# Reworking a minibinder's interface with a bacterial ligase

The starting design is a 75-residue minibinder that rests a helix and a strand against its target, bacterial UDP-N-acetylmuramoyl-L-alanyl-D-glutamate--2,6-diaminopimelate ligase. All structures and binding changes described here are computed predictions, not measurements.

Target sequence: MLTSGVDIDEAVGNLTALASVEGRLELVAQTKLGAQVLVDYAHTPDGLERSLQACRGFTPGRLILVFGCNGDRDAGKRAEMGRIAVESADFVIVTDGHPRSEDPAAIRGQVLEGAKGAIAVSPRAEAIRQALAQAQAGDTVLIAGFGHENFQVLKDKRVPYSDKATVQTILESERKRQ

Starting binder: MEEVIRRHAEQGRRMVERFIENEGIEDGILEFYTYYEIEEDEDYDTIQVDTVLKYKDKNGKKRELPLVISEPVPN

Modelled complex:
Amino acid sequence: MLTSGVDIDEAVGNLTALASVEGRLELVAQTKLGAQVLVDYAHTPDGLERSLQACRGFTPGRLILVFGCNGDRDAGKRAEMGRIAVESADFVIVTDGHPRSEDPAAIRGQVLEGAKGAIAVSPRAEAIRQALAQAQAGDTVLIAGFGHENFQVLKDKRVPYSDKATVQTILESERKRQ
Amino acid sequence: MEEVIRRHAEQGRRMVERFIENEGIEDGILEFYTYYEIEEDEDYDTIQVDTVLKYKDKNGKKRELPLVISEPVPN
């Protein structure tokens, strides 16, 4: 059951509508060092650019991006997405989206054609782990493309997978080791 | 419950205010508000606190920045 209400001290304007907009950013965690970790749905060149501009606006340190493009979708946008990523973020890890019927390495390669200075890491969870490991106080890690989807689409099946859950599991397991 | 909502609203507001300052759009703000939703479940309530900025960018184009923070709270 959903219950909605008004922020007592800081509300300005209309609070009865939940805006459904592209580029809704979700803060899903903070790292031990104080970096902020966000996820969103950005999967077009314009959407990715907007998400990165927003994150830059509240990031005093480095902006670290993890993203990948989907298979069986418009391949023409891959190099453009890569270019926007490296122009807008300080460090870019190209990983897998939904590869579907395509070779994931080929998709990553096409994104990298536009992304000078980016690295490729697969699987997606390992890319997230590496981004989190290098993040420092004041940094933001943005994980784009999946939003709050809870699956990844492979050639013959889809498997359970969530960016948010992956972040939380990695950070929780690191705290328990300490 | 009210403490969690307040904390997340304050964090969301600080992030959006930093965005406003860094982008220089103080004169372009159209709406700036916070709201919350509680999704009740058998073992946990999930609190979602949204901070939404609607603004005109430097080119006069209308934009939105919706930022959400969510937390499951044992019931």

The binder's third strand runs alongside a target strand, with binder Pro66 and Val68 making backbone hydrogen bonds to the stretch from target Leu25 to Leu27. On the binder's first helix, Met15 and Arg18 lean on target Phe58, while Phe19 covers target Ala54 and Gly57. Binder Asp50 forms a salt bridge with target Arg24, and binder Lys61 and Arg63 lie near target Arg50.

Each step makes its replacements in the baseline, the best design so far, and is compared with it.

## The helix beside target Phe58

Step 1 changes binder arginine 18 to methionine, and predicted affinity rises. The arginine touches target Phe58, whereas the methionine reaches both Phe58 and Pro60. A flexible, uncharged side chain plausibly suits these two nonpolar rings better. The binder also shifts, bringing its Glu37 against target Leu15 and its Gln48 against target Leu18. Met18 joins the baseline.

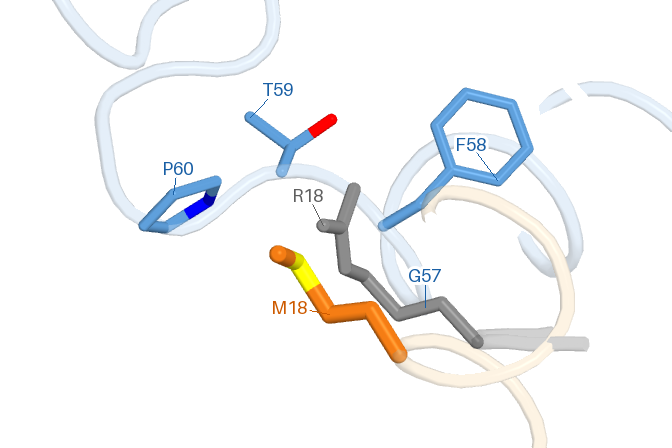
Binder arginine 18 (gray) to methionine (orange), with target Gly57, Phe58, Thr59 and Pro60 in blue. In every panel, a dashed line is a polar contact in that particular model; some don't hold up in repeat predictions, and the text doesn't count them.

Step 2 changes binder methionine 15 to phenylalanine, and the modelled interaction gets much weaker. One helical turn from position 18, Met15 fits against target Gln36 and Phe58. With phenylalanine there, the binder cannot be placed reliably. Both residues are hydrophobic, so the problem may be shape: a rigid ring cannot bend into a space as methionine can. Met15 stays.

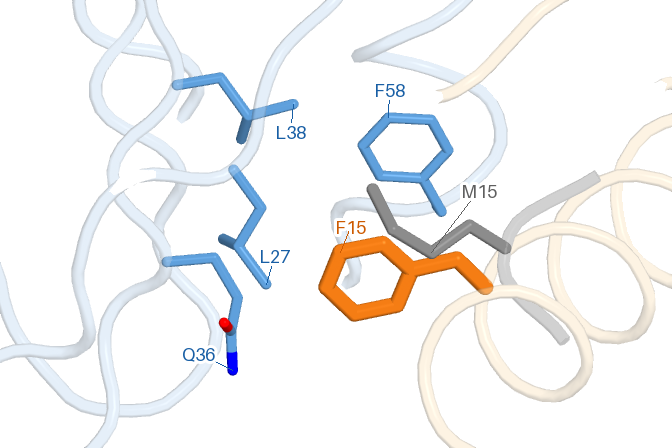
Binder methionine 15 to phenylalanine, with target Leu27, Gln36, Leu38 and Phe58.

## The first and third strands

Step 3 takes binder tyrosine 33 to lysine and proline 66 to valine, and the design is predicted to bind more tightly. In the first strand, Tyr33 touches target Met1 and Thr3, while Lys33 has no consistent partner at this stage. In the third strand, Val66 keeps proline's contacts with target Arg24 and Leu25 and makes a backbone hydrogen bond to target Gly23.

Valine has the backbone NH that proline lacks, which may help the strands pair, but this step cannot divide the credit between the replacements. As the pose moves, binder Leu65 meets target Ala54, binder Arg63 presses against target Arg50, and binder Gln48 leaves target Leu18. Both replacements are carried forward.

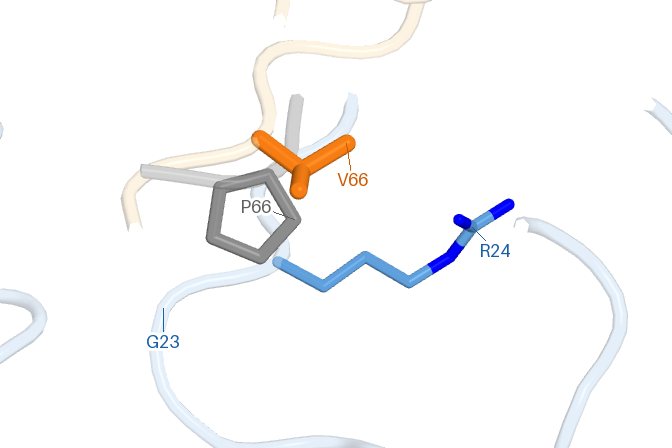
Binder proline 66 to valine, with target Gly23 and Arg24.

In step 4, binder leucine 65 goes to glycine, and predicted affinity falls sharply. Leu65 rests on target Ala54, but glycine only grazes target Gly23, and the salt bridge from binder Asp50 to target Arg24 disappears. Glycine both removes the side chain and loosens the backbone, so it may unsettle the pairing strand. The baseline keeps leucine.

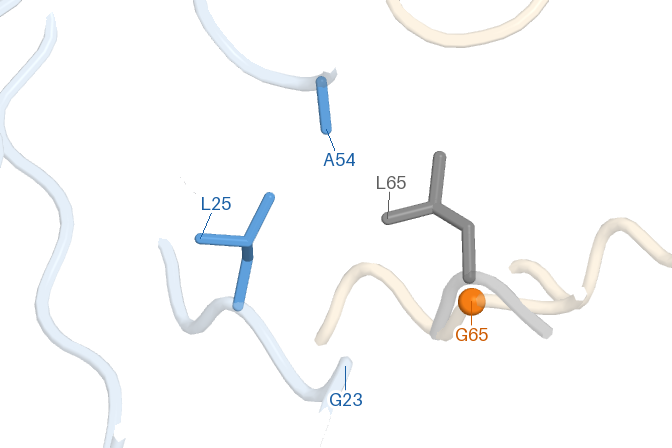
Binder leucine 65 to glycine, with target Gly23, Leu25 and Ala54.

Step 5, binder tyrosine 35 to proline, gives a design predicted to bind far more weakly. Tyr35 lies against target Val12, while proline finds no lasting contact. The binder repositions: its Tyr36 trades target Ile8 for Leu15, its Met18 loses target Pro60, and its Lys61 approaches the similarly charged target Arg50. Proline's constrained backbone probably distorts the first strand. The replacement is dropped.

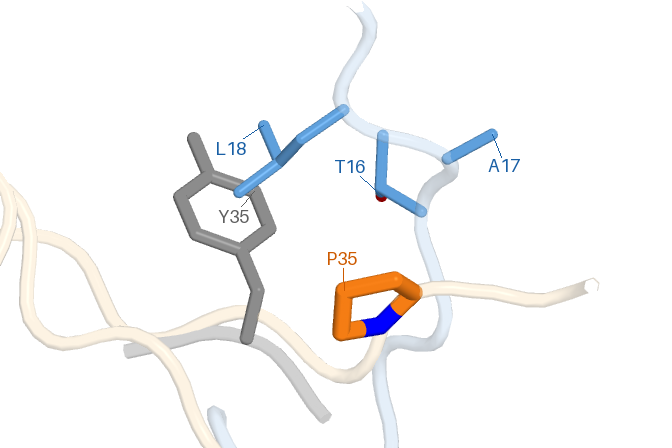
Binder tyrosine 35 to proline, with the old binder overlaid on the new pose and target Thr16, Ala17 and Leu18 drawn.

Step 6 combines binder arginine 6 to leucine with tyrosine 35 to proline, and the modelled interaction gets much weaker. Helix position 6 only skims the target's N-terminal segment with either residue. Pro35 again gives up target Val12, and binder Tyr36 leaves target Ile8 as the pose changes. Proline alone causes a large drop in step 5, so it is the likely cause here. Neither replacement is kept.

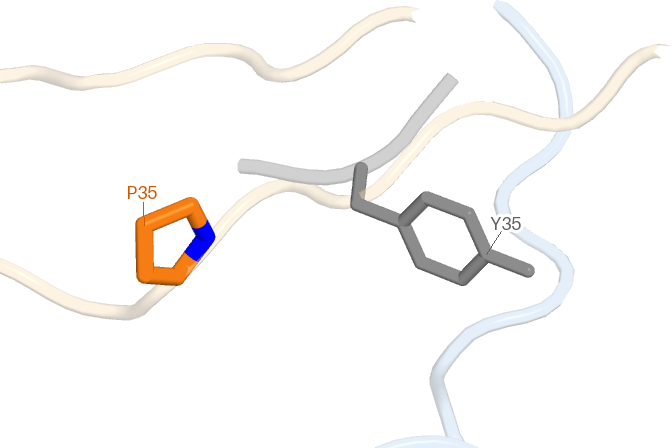
Binder tyrosine 35 to proline, with the old binder overlaid on the new pose and no target residue near enough to draw.

## Around target Arg24

Step 7 changes binder methionine 18 to arginine and aspartate 50 to valine, leaving predicted affinity about level. Arg18 keeps target Phe58 but loses Pro60, and Val50, in the second strand, gives up the salt bridge to target Arg24. Elsewhere, binder Arg13 gains target Val6 and binder Tyr36 gains target Asp9, while binder Tyr35 loses target Val12. Undoing step 1 should carry a cost, so the valine or the new contacts may compensate. The baseline stands.

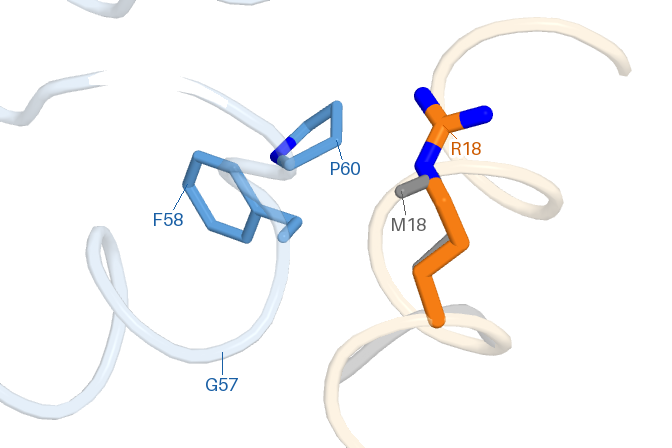
Binder methionine 18 to arginine, with target Gly57, Phe58 and Pro60.

With binder valine 66 changed to tryptophan in step 8, the modelled interaction holds steady. Tryptophan still lies against target Arg24 and bonds to the backbone of Leu25, though the hydrogen bond to target Gly23 goes. The site apparently has room for a large ring, and that particular bond seems dispensable. Val66 remains.

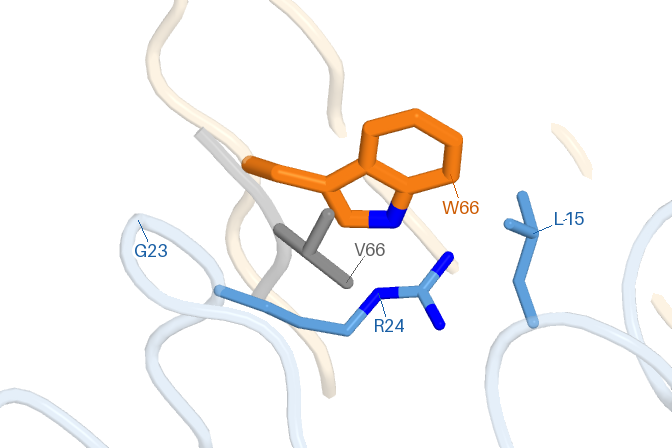
Binder valine 66 to tryptophan, with target Leu15, Gly23 and Arg24.

Step 9 takes binder aspartate 50 to methionine, and the design is predicted to bind about as tightly as before. The salt bridge to target Arg24 gives way to a glancing contact with target Leu15, and binder Val66 picks up target Ala19. Together with step 7, this suggests that the bridge is not essential, as is often true of charge pairs that compete with water. Asp50 is retained.

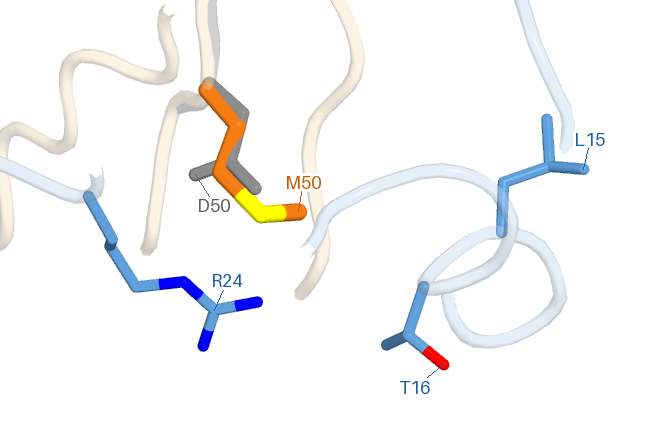
Binder aspartate 50 to methionine, with target Leu15, Thr16 and Arg24.

## Along the helix face

Step 10 changes binder phenylalanine 19 to glutamate and leucine 67 to phenylalanine, and predicted affinity falls steeply. In the baseline, Phe19 covers target Ala54 and Gly57 and shares a backbone hydrogen bond with Gly57, while Leu67 sits on target Leu25. The variant has no dependable pose. Burying a charge could be responsible, as could crowding the strand with a ring. Both replacements are discarded.

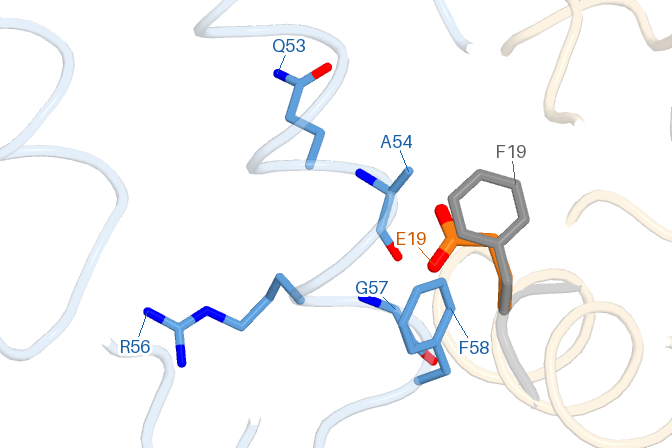
Binder phenylalanine 19 to glutamate, superimposed on the earlier pose, with target Gln53, Ala54, Arg56, Gly57 and Phe58.

In step 11, binder glutamate 10 goes to arginine, with little change in predicted affinity. Glu10 only brushes target Thr3, and arginine settles on no partner. The pose shifts, costing binder Asn22 its hydrogen bond to target Gly57 and binder Tyr35 its contact with target Val12. Charge seems to matter little at this peripheral site, and Glu10 stays.

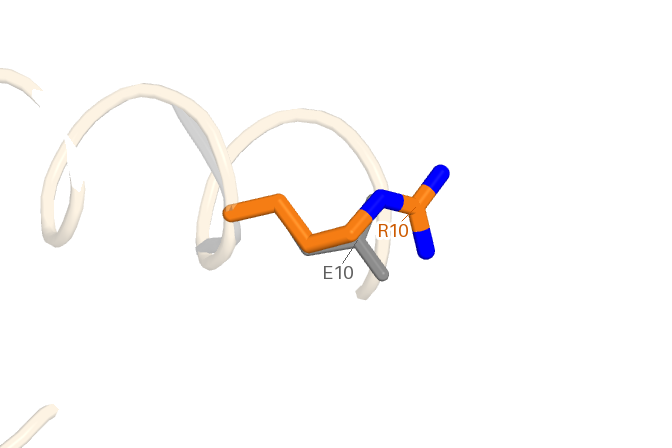
Binder glutamate 10 to arginine, with the old binder overlaid on the new pose and no target residue within drawing range.

Step 12 changes binder phenylalanine 19 to proline, and the design is predicted to bind far more weakly. The ring that covers target Ala54 and Gly57 is gone, and no trustworthy placement emerges. Proline may also disrupt the helix. Both variants lacking Phe19 fare badly, which points to a need for its nonpolar bulk, although each brings a second possible cause. Phe19 is kept.

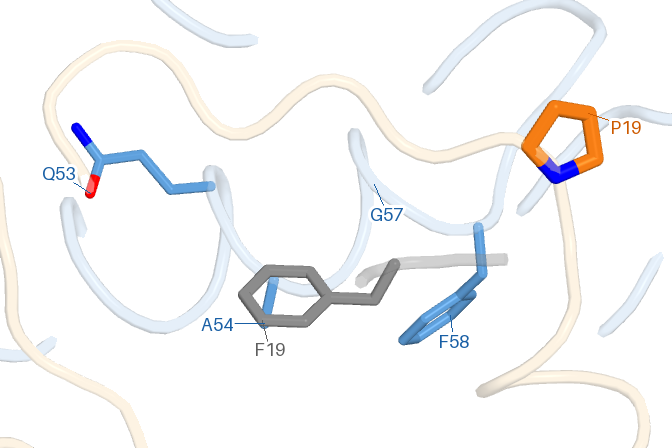
Binder phenylalanine 19 to proline, superimposed on the earlier pose, with target Gln53, Ala54, Gly57 and Phe58.

## Strand side chains and the helix ends

Step 13, binder glutamate 37 to tyrosine, leaves the modelled interaction about as strong. At this first-strand position, glutamate scarcely reaches target Asn14, whereas tyrosine nestles against target Ala11, Leu15 and Leu18. Binder Tyr35 loses target Val12, which may offset the gain. Added contact does not guarantee higher predicted affinity, and the baseline is unchanged.

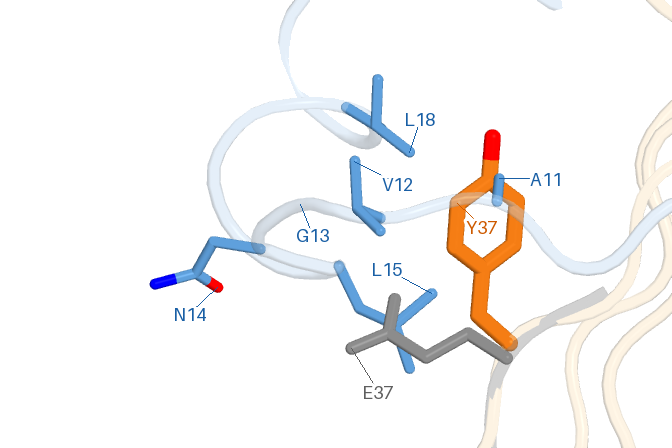
Binder glutamate 37 to tyrosine, with target Ala11 through Leu15, and Leu18.

Step 14 takes binder isoleucine 5 to lysine and valine 68 to arginine, and predicted affinity hardly moves. Lys5 loses isoleucine's contact with target Ile8. Arg68 puts a positive charge beside target Arg24 but preserves the backbone bonds to target Leu25 and Leu27. In the shifted pose, binder Ser70 gains a hydrogen bond to target Glu26, while binder Tyr35, Tyr36 and Asp50 lose contacts. The intact strand pairing may explain this tolerance. Neither replacement is adopted.

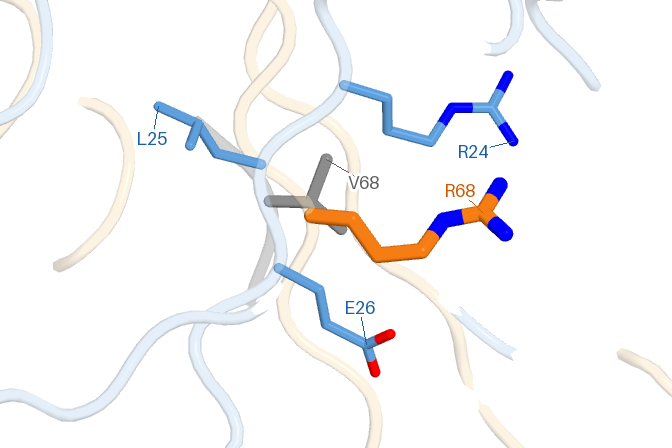
Binder valine 68 to arginine, with target Arg24, Leu25 and Glu26.

Changing binder glutamate 23 to lysine in step 15 makes no clear difference to predicted binding. Glu23, on the helix, is only just within reach of target Gln53, while lysine hydrogen-bonds to that residue's backbone. Binder Tyr35, Arg63 and Leu65 lose their packing against target Val12, Arg50 and Ala54 respectively, perhaps cancelling any benefit. Glu23 remains.

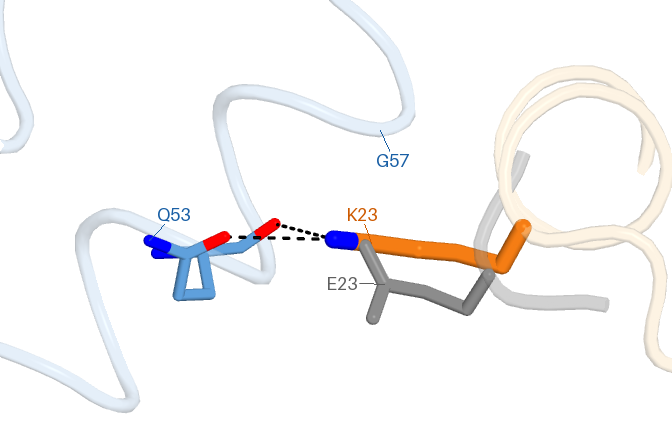
Binder glutamate 23 to lysine, with target Gln53 and Gly57.

## Near target Arg50 and Asp9

Step 16 changes binder arginine 63 to aspartate, and the modelled interaction gets stronger. Arg63, in the third strand, holds its positive charge against target Arg50, and aspartate forms a salt bridge there instead. Turning repulsion into attraction is the likely reason for the gain. Binder Tyr35 also reaches target Leu15, while binder Leu65 leaves target Ala54. Asp63 enters the baseline.

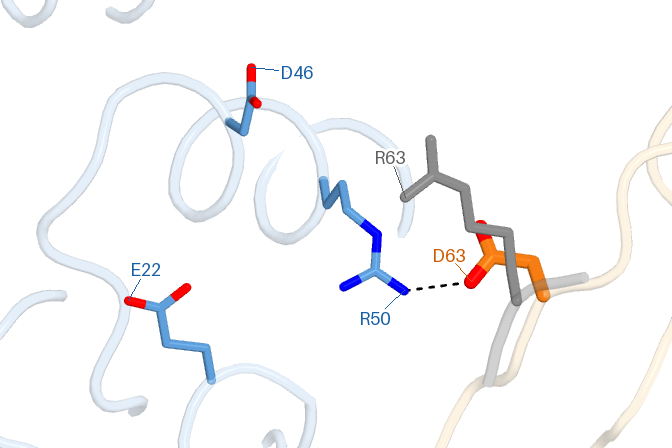
Binder arginine 63 to aspartate, with target Glu22, Asp46 and Arg50.

In step 17, binder lysine 33 goes to tyrosine, and predicted affinity falls. In the current baseline, Lys33 forms a salt bridge with target Asp9. Tyrosine makes no stable contact, and binder Asp50 loses its packing against target Leu15. This reversal isolates one half of step 3 and shows that lysine contributes in the present design, probably through its charge. Lys33 stays.

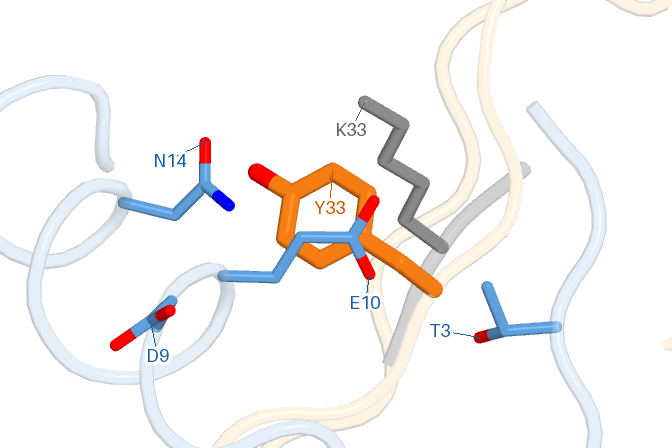
Binder lysine 33 to tyrosine, with target Thr3, Asp9, Glu10 and Asn14.

Step 18 pairs binder glutamate 10 to arginine with lysine 33 to tyrosine, and the design is predicted to bind more weakly. Arg10 gives up glutamate's faint contacts with target Thr3 and Val6. The bridge to target Asp9 is again lost, as is the contact between binder Asp50 and target Leu15. Steps 11 and 17 point to position 33 as the cause. Neither replacement is kept.

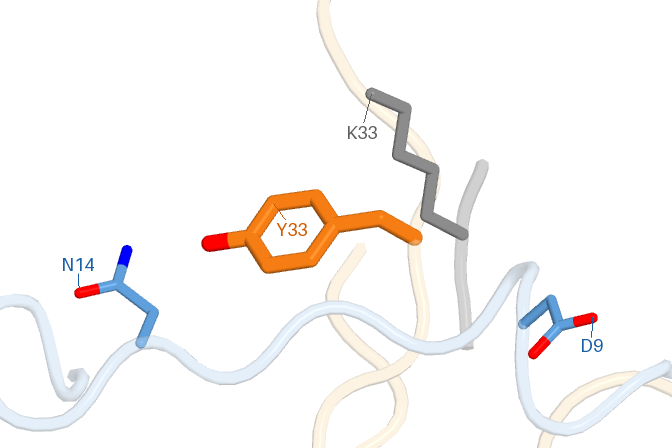
Binder lysine 33 to tyrosine, with target Asp9 and Asn14.

## The whole interface

The best design is the baseline from step 16, carrying arginine 18 to methionine, tyrosine 33 to lysine, proline 66 to valine and arginine 63 to aspartate. It is predicted to bind far more tightly than the starting design, and its interface is modelled with confidence.

Final binder: MEEVIRRHAEQGRRMVEMFIENEGIEDGILEFKTYYEIEEDEDYDTIQVDTVLKYKDKNGKKDELVLVISEPVPN

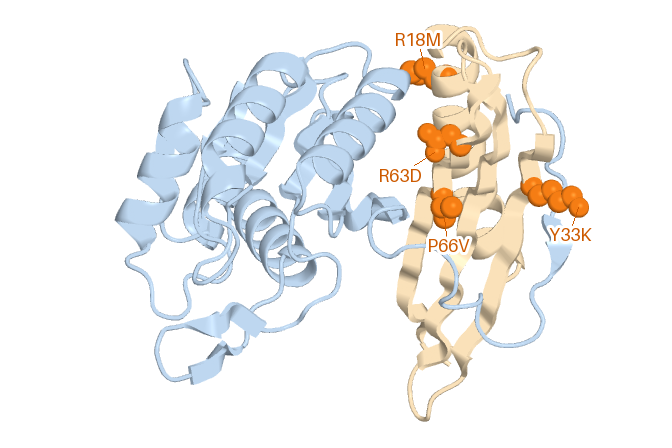
The final complex, with the target in pale blue, the binder in pale orange and the side chains that differ from the start as orange spheres.

The predictions favor a binder helix that covers target Ala54, Gly57, Phe58 and Pro60 with nonpolar side chains: flexible methionines at binder positions 15 and 18, and phenylalanine at 19. They also favor backbone pairing at two sites, with binder Val66 and Val68 along target Leu25 and Leu27, and binder Thr34 and Tyr36 along target Asp9 and Ala11. Charges should complement the target, with an acidic residue at binder position 63 facing target Arg50 and a basic one at 33 facing target Asp9.

Binder positions 10, 23, 37 and 50 accept the replacements tried without a clear predicted gain, and 66 and 68 tolerate larger side chains while the pairing survives. The choices to avoid in the binder are phenylalanine at 15, loss of the ring at 19, proline at 35, glycine at 65 and a positive charge at 63.